Changing an antibody against barrier-to-autointegration factor

The target was barrier-to-autointegration factor from Littorina saxatilis: MSQSTSQSTTQKHTAFVGAPMTNQPVTAIPGIGKVLGNRLNENGYPDAPAVYGQYLKDGKDPVTFKADMKADCGANSKQQSDCHGAMKEWGDQHFH

The starting antibody Fv, with its heavy chain (HC) and light chain (LC) each numbered sequentially, was: VH: EVQLVESGGGLVKPGGSLKLSCAASGFTVGKYYMSWVRQSPEKRLEWVATISRNGDGAYYPDSVKGRFTISRDNAKNTLYLQMSSLRSDDTAIYYCTRDGHYTFSMDYWGQGTILTVSS VL: DIVVTQSPKFMSTSAGDRVSITCKARQDIFGFLNWYQQKPGQSPKLLIYRATNRYTGVPDRFTGSGSGTDFTLTISSVQSEDVADYFCQQGLLRPYTFGAGTKLELK

In silico complex, binder last:
């Protein structure tokens, strides 16, 4: 049932993009749970701003950013898309 | 320990070309964005190039775009800067730098190599 | 381009004094502001990254503060080895830009 899945994904996504990113853990990012978050921490991403900084370094290019998330935490294609979508929308709402 | 050692600097006439090298040790260069930063005789720092981990992305400011090319050989743990159409205002110390993952900064700098462009 | 403006250009102080160097960005850089130290005859070294975080090995007397567009590097008790040039740098968006520098001297 897509309704249940959509509500859960939408709730995490909406919470993330609607809030300041300062001091947020990497696990606040859609697509990043405890396992991937621990891997990100181990690979030099202590917090959500570090992941957003990587998105900016990658030139906001979805292909490059998704490849970096796969390399740095093992994100699968859905987790990559969720993470990328959150970075893009956060930036669109907060960077004018 | 992390080390970055630049080489290839020298004296060149305006319009000339030169290639700088940076030998990296103590870390896997392929895991990092790498940059070149130059410092003028007046001590002003200017970012001049950044390259992505696998070399697919290369970025430059307008002051050097079209004249400078950054490249990397990850198998040799080495970074390069090919410079052409050199001008007197390219005279500087050129530093190889590592872009830190979580610092968003140049977290390690080499000792620099000196380029002088003079008639 | 995100211009960053650093002041003062020169600072002459006594050992043990508290000093502050300021850096202003033309737009909000969300704390992506770094500080470098360059001692005479040496290459720059990272001191503070992302506005407030000391890099490894940096003494506690160095403190970064600020947010938005206004940032400060404070040295709580200047020591003789702190004689150097100090540079701020915004790391948010390319082209990455540096302040013009502050030269710190002892009287």
């Amino acid at each position: 049932m897509s309704q249940s899945t959509s509500q859960s994904t939408t709730q995490k996504h909406t919470a993330f993009v609607g809030a300041p990113m300062t001091n947020q853990p990497v696990t606040a990012i859609p697509g990043i749970g405890k396992v991937l978050g621990n891997r990100l921490n181990e690979n030099g991403y202590p917090d959500a701003p570090a992941v957003y900084g990587q998105y900016l370094k990658d030139g906001k290019d979805p292909v490059t950013f998704k490849a970096d998330m796969k390399a740095d935490c093992g994100a699968n294609s859905k987790q990559q898309s969720d993470c990328h979508g959150a970075m893009k929308e956060w930036g669109d709402q907060h960077f004018h | 320990e992390v080390q970055l050692v630049e080489s290839g600097g020298g004296l060149v006439k305006p319009g000339g070309s030169l290639k700088l090298s940076c030998a990296a040790s103590g870390f896997t260069v392929g895991k990092y964005y790498m940059s070149w930063v130059r410092q003028s005789p007046e001590k002003r720092l200017e970012w001049v190039a950044t390259i992505s981990r696998n070399g697919d992305g290369a970025y430059y400011p307008d002051s050097v775009k079209g004249r400078f090319t950054i490249s990397r050989d990850n198998a040799k743990n080495t970074l390069y800067l090919q410079m052409s159409s050199l001008r007197s205002d390219d005279t500087a110390i050129y530093y190889c730098t590592r872009d830190g993952h979580y610092t968003f900064s140049m977290d390690y700098w080499g000792q620099g190599t000196i380029l002088t462009v003079s008639s | 381009d995100i211009v960053v403006t650093q002041s003062p250009k020169f600072m002459s102080t006594s050992a043990g004094d508290r000093v502050s160097i300021t850096c202003k960005a033309r737009q909000d850089i969300f704390g992506f502001l770094n500080w470098y130290q360059q001692k005479p005859g040496q290459s720059p070294k990272l001191l503070i990254y992302r506005a407030t975080n000391r890099y490894t090995g940096v003494p506690d007397r160095f403190t970064g503060s600020g947010s938005g567009t206004d940032f400060t590097l404070t040295i709580s008790s200047v020591q003789s080895e702190d004689v150097a040039d100090y540079f701020c740098q915004q790391g948010l968006l390319r082209p990455y830009t540096f302040g013009a520098g502050t030269k710190l001297e002892l009287k």

All the structures and effects described here were computed from a structural model, so they are plausible predictions that no experiment has checked.

We began with F to D at LC position 30, in CDR-L1, and predicted affinity was far lower. The phenylalanine had rested against target F95, whereas the aspartate mutant could not be placed on the target with confidence. A small, charged side chain was probably a poor partner for that aromatic ring.

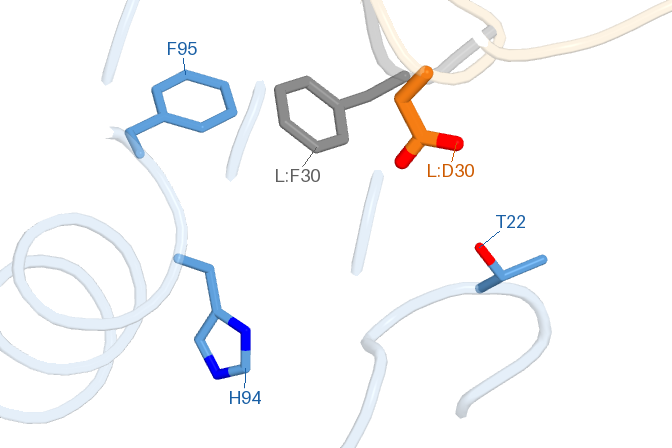
F to D at LC position 30, laid onto the parent pose near target T22, H94 and F95, with the old side chain gray, the new one orange and the target's residues blue. Each close-up shows one of several predicted models, with close polar atoms joined by dashes; some don't hold up in repeat predictions, and the text doesn't count them.

With Y to I at HC position 33, in CDR-H1, computed binding went down. The tyrosine had leaned on target K57 and hydrogen bonded to target D58. Isoleucine kept the K57 contact but had no hydroxyl to offer D58. That loss seemed to outweigh a new salt bridge between HC D99 and target K57.

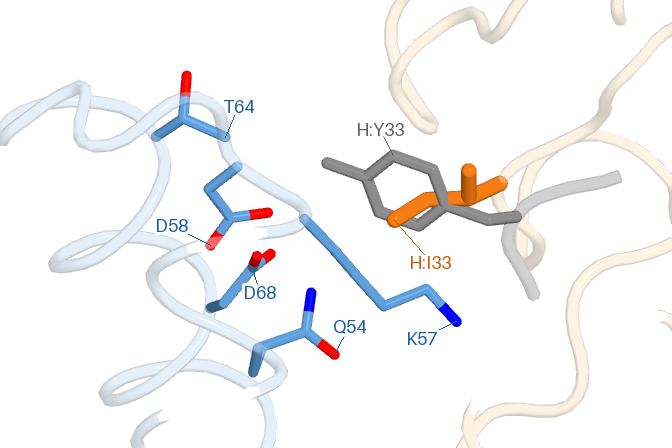
Y to I at HC position 33, with target Q54, K57, D58, T64 and D68.

Changing R to K at LC position 94, in CDR-L3, gave what was expected to be a stronger binder. Arginine had hydrogen bonded to the backbone of target K57, and lysine reached the backbone of both L56 and K57. Elsewhere, HC Y33 gained a hydrogen bond to target D68, and HC Y59 one to the backbone of target D58. The compact amine may have fitted among the backbone carbonyls more easily than a broad guanidinium group. This mutant became the parent sequence.

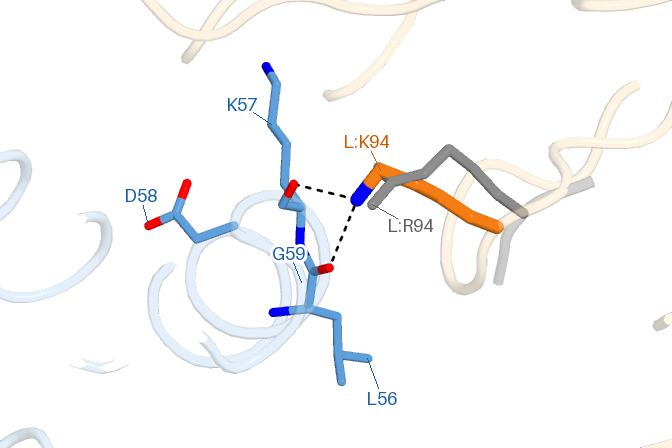
R to K at LC position 94, with target L56, K57, D58 and G59.

Next came Y to G at HC position 102, in CDR-H3, which left predicted affinity about the same. The ring had lain against target G44, while glycine instead used its backbone to hydrogen bond with target Q54. HC G100 gained a backbone hydrogen bond to target K57, and HC F104 lost touch with target A50. Gains and losses apparently balanced, and the parent sequence stayed as it was.

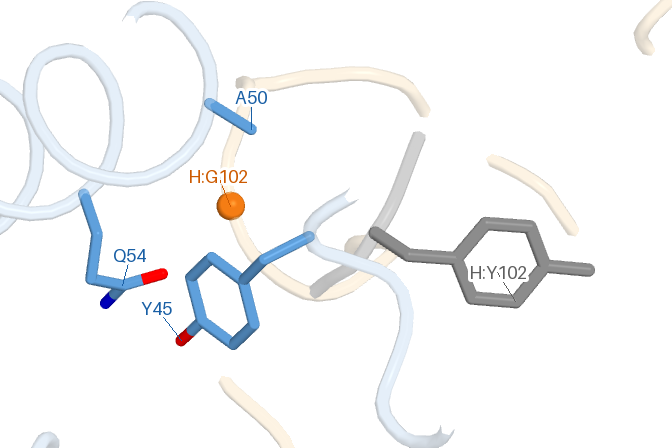
Y to G at HC position 102, with the parent laid onto the mutant pose, near target Y45, A50 and Q54.

The mutant with L to R at LC position 92, in CDR-L3, was expected to be a much weaker binder. Leucine had nestled against target L56 and F95, and with arginine no reliable complex emerged. As at LC position 30, the likely trouble was a charge placed against a hydrophobic patch.

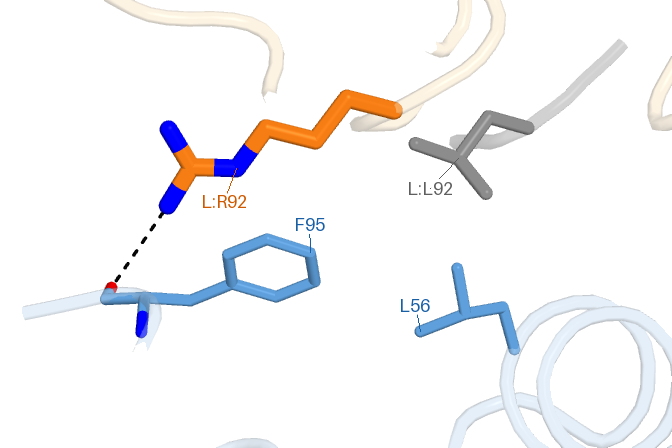
L to R at LC position 92, with target L56 and F95.

Back at LC position 30, we tried F to M, and computed binding went up. In the parent sequence, phenylalanine touched target W90 and F95. Methionine kept both and also reached target P49 and Y52. Together with the aspartate mutant, this suggested that the site preferred a nonpolar side chain, and that a flexible one could follow its shape better than a rigid ring. The methionine joined LC K94 in the parent sequence.

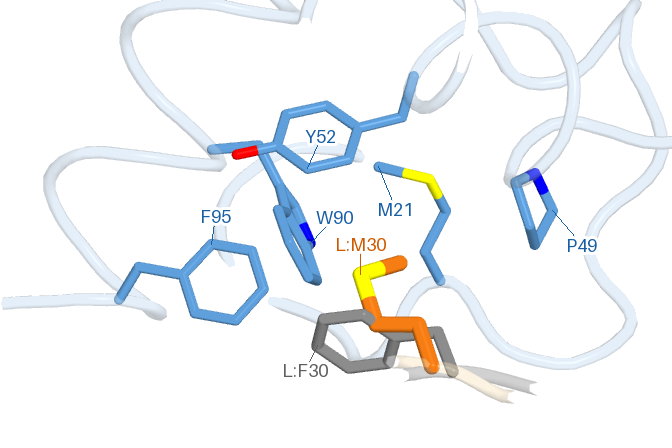
F to M at LC position 30, with target M21, P49, Y52, W90 and F95.

For Y to F at LC position 96, in CDR-L3, predicted affinity was lower. Tyrosine had only grazed target K57, and phenylalanine made no lasting contact with the target, although LC K94 now lay against K57. The hydroxyl seemed to matter, but such a faint contact did not explain why.

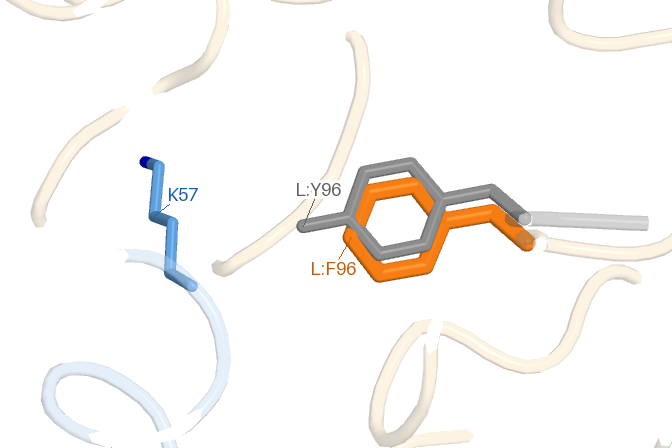
Y to F at LC position 96, with target K57.

Computed binding was essentially unchanged by Y to W at HC position 33. The tyrosine had been touching target K57 and D68 and hydrogen bonding to D58 and D68. Tryptophan gave up those hydrogen bonds and lay against K57 and D58, while HC Y59 stopped resting on D58. Its broad ring may have compensated in a way the smaller isoleucine could not. We kept the tyrosine.

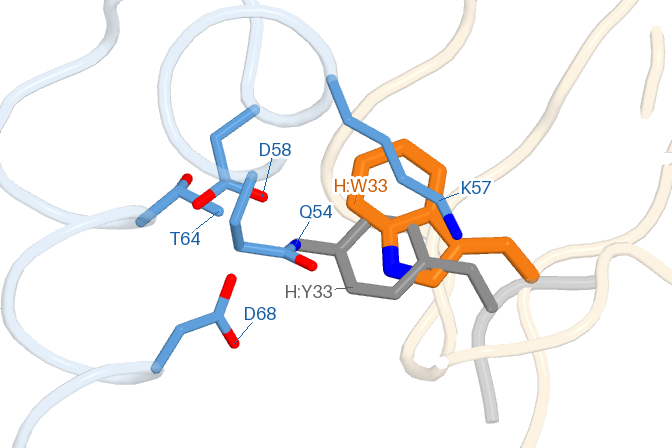
Y to W at HC position 33, with target Q54, K57, D58, T64 and D68.

Changing Y to T at HC position 59, in CDR-H2, produced what was expected to be a weaker binder. Tyrosine had rested on target D58 and hydrogen bonded to its backbone. Threonine also carries a hydroxyl, but was presumably too short, and made no persistent contact. HC F104 and LC K94 both settled against target K57, while LC K94 lost its hydrogen bond to the backbone of target L56.

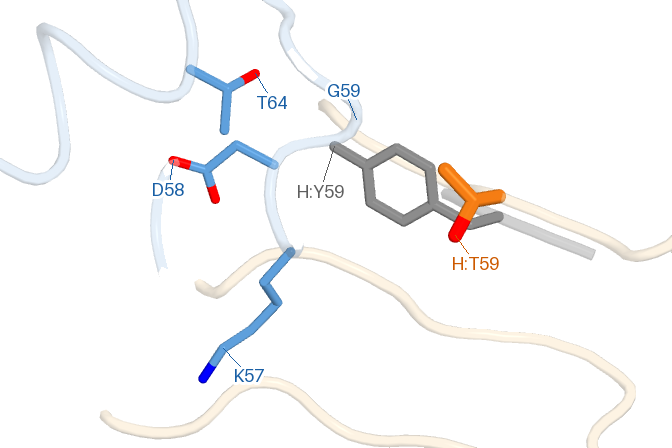
Y to T at HC position 59, with target K57, D58, G59 and T64.

When we changed R to Q at LC position 50, in CDR-L2, computed binding went down sharply. Arginine had formed a salt bridge with target D47. Glutamine, neutral and shorter, found no stable partner on the target, which pointed to the charge pair as an important anchor.

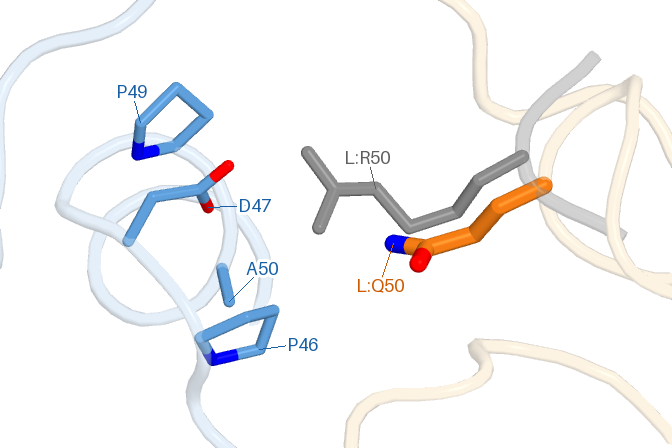
R to Q at LC position 50, with target P46, D47, P49 and A50.

At the same site, R to W at LC position 50 made predicted affinity far lower. The tryptophan traded the D47 salt bridge for contact with target M21, P49 and Y52, and the antibody shifted on the target. HC K31 hydrogen bonded to target N43, HC Y33 hydrogen bonded to the backbone of target K57, and HC H101 met target G44. Meanwhile, HC Y33 lost its bond to target D68, and HC Y59 let go of target D58. New hydrophobic contact apparently could not replace the charge pair.

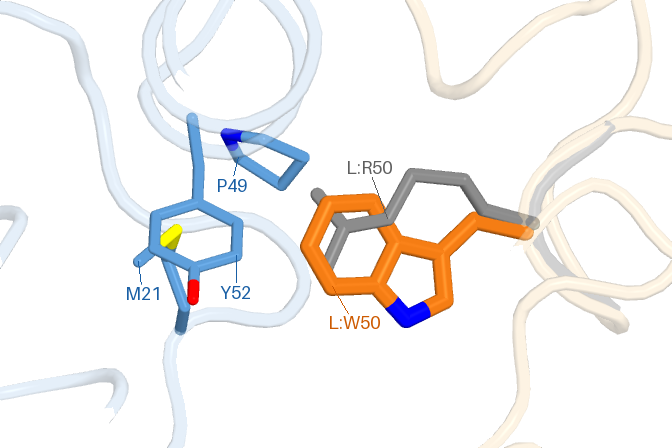
R to W at LC position 50, with the parent laid onto the mutant pose, near target M21, P49 and Y52.

With F to Y at HC position 104, in CDR-H3, the antibody was expected to be a weaker binder. Phenylalanine had sat against A50, G53 and Q54 on a target helix. Tyrosine kept A50 and G53 and hydrogen bonded to the A50 backbone, but lost Q54. Making room for the hydroxyl, and stripping water from it, may have cost more than the bond returned.

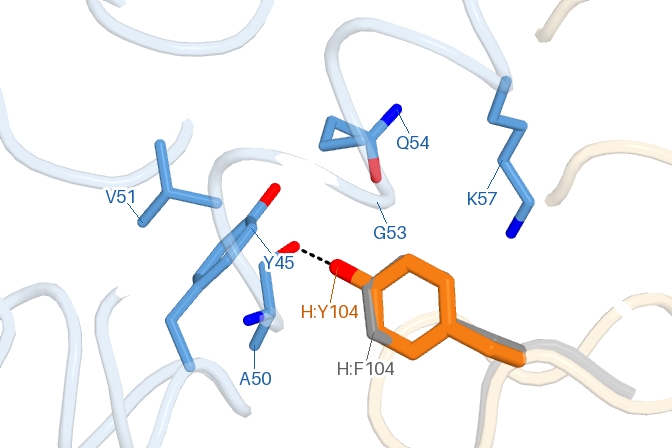
F to Y at HC position 104, with target Y45, A50, V51, G53, Q54 and K57.

We then revisited Y to G at HC position 102, now with LC M30 in the parent sequence, and predicted affinity was higher. Where tyrosine had lain against target G44, glycine only brushed it. However, HC H101 came to rest on target N43, and LC L93 on target F95. Removing the ring may have let the loop settle differently, though the contacts did not show why this helped only in the newer background. The glycine was carried forward.

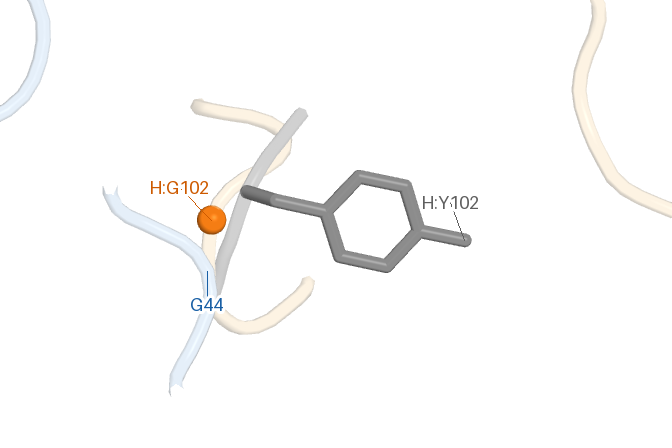
Y to G at HC position 102, with target G44.

Computed binding went down steeply with F to L at HC position 104. Leucine kept target G53 and picked up K57, but lost A50 and Q54. The loop's other contacts also changed. HC G100 and G102 made backbone hydrogen bonds to target K57 and Q54, respectively, HC H101 moved from target N43 to Y45, and HC D99 no longer lay against target K57. A flat ring probably covered the small A50 and G53 of this helix better than a branched side chain.

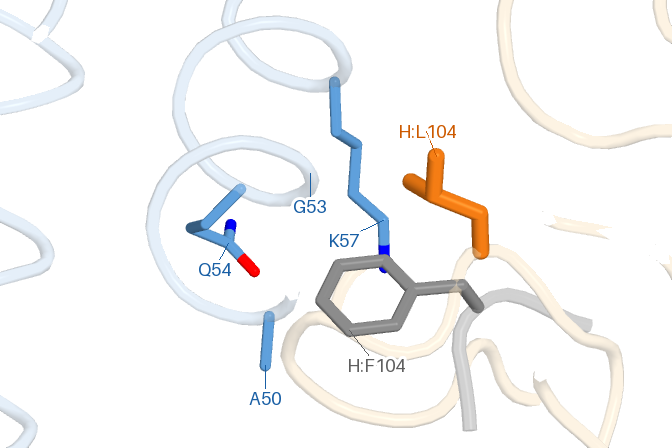
F to L at HC position 104, with target A50, G53, Q54 and K57.

Changing L to I at LC position 93, in CDR-L3, left predicted affinity about where it was. Leucine had touched target L56 and F95, and isoleucine touched only F95. The position seemed to tolerate this difference in shape, and the parent sequence kept its leucine.

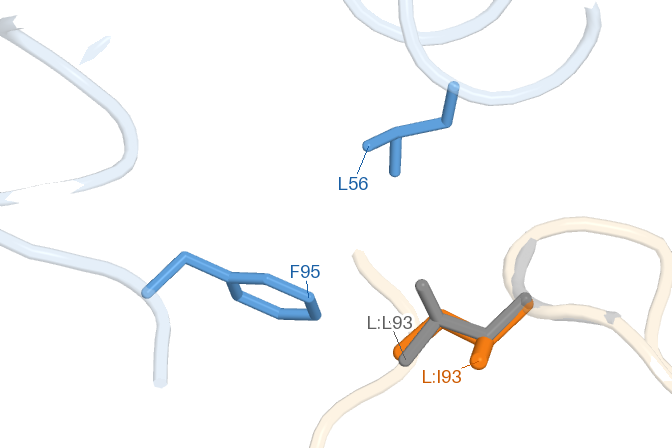
L to I at LC position 93, with target L56 and F95.

The best design overall thus combined R to K at LC position 94, F to M at LC position 30 and Y to G at HC position 102. Its interface was modelled with confidence, and it was expected to be a much stronger binder than the starting antibody.

Its sequence was: VH: EVQLVESGGGLVKPGGSLKLSCAASGFTVGKYYMSWVRQSPEKRLEWVATISRNGDGAYYPDSVKGRFTISRDNAKNTLYLQMSSLRSDDTAIYYCTRDGHGTFSMDYWGQGTILTVSS VL: DIVVTQSPKFMSTSAGDRVSITCKARQDIMGFLNWYQQKPGQSPKLLIYRATNRYTGVPDRFTGSGSGTDFTLTISSVQSEDVADYFCQQGLLKPYTFGAGTKLELK

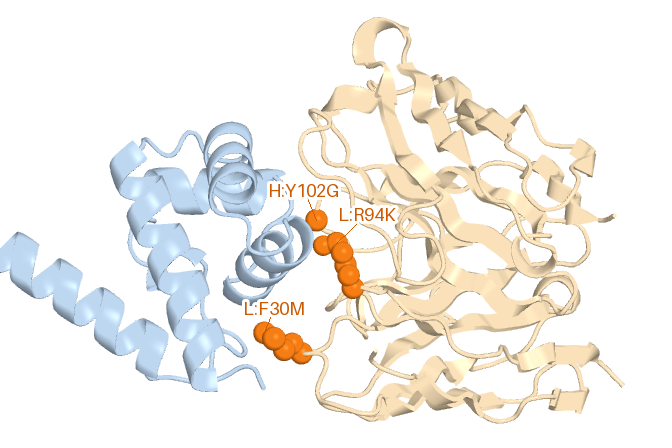
The whole final complex, with the target pale blue, the antibody pale orange and the side chains that differ from the start as orange spheres.

So what did this target want from a binder? Around target Y52, L56 and F95, the predictions favored nonpolar side chains: methionine at LC 30, leucine at LC 92, and leucine or isoleucine at LC 93. Against the helix bearing target A50, G53 and Q54, they favored phenylalanine at HC 104. Target D47 called for arginine at LC 50, and the backbone of target L56 and K57 for lysine at LC 94. Near target D58, long aromatic side chains did best, with tyrosine at HC 59 and tyrosine or tryptophan at HC 33. Glycine at HC 102 helped only once LC M30 was present. The final model also had salt bridges from HC R53 to target D68 and D72 and from HC D99 to target K57, along with HC H101 on target N43 and LC F32 on target P49 and G53, though none of these positions was varied.

The predictions argued against putting charges on the hydrophobic patch, giving up the salt bridge to target D47, shrinking HC Y33 or Y59, removing the hydroxyl of LC Y96, or replacing HC F104 with even a close relative.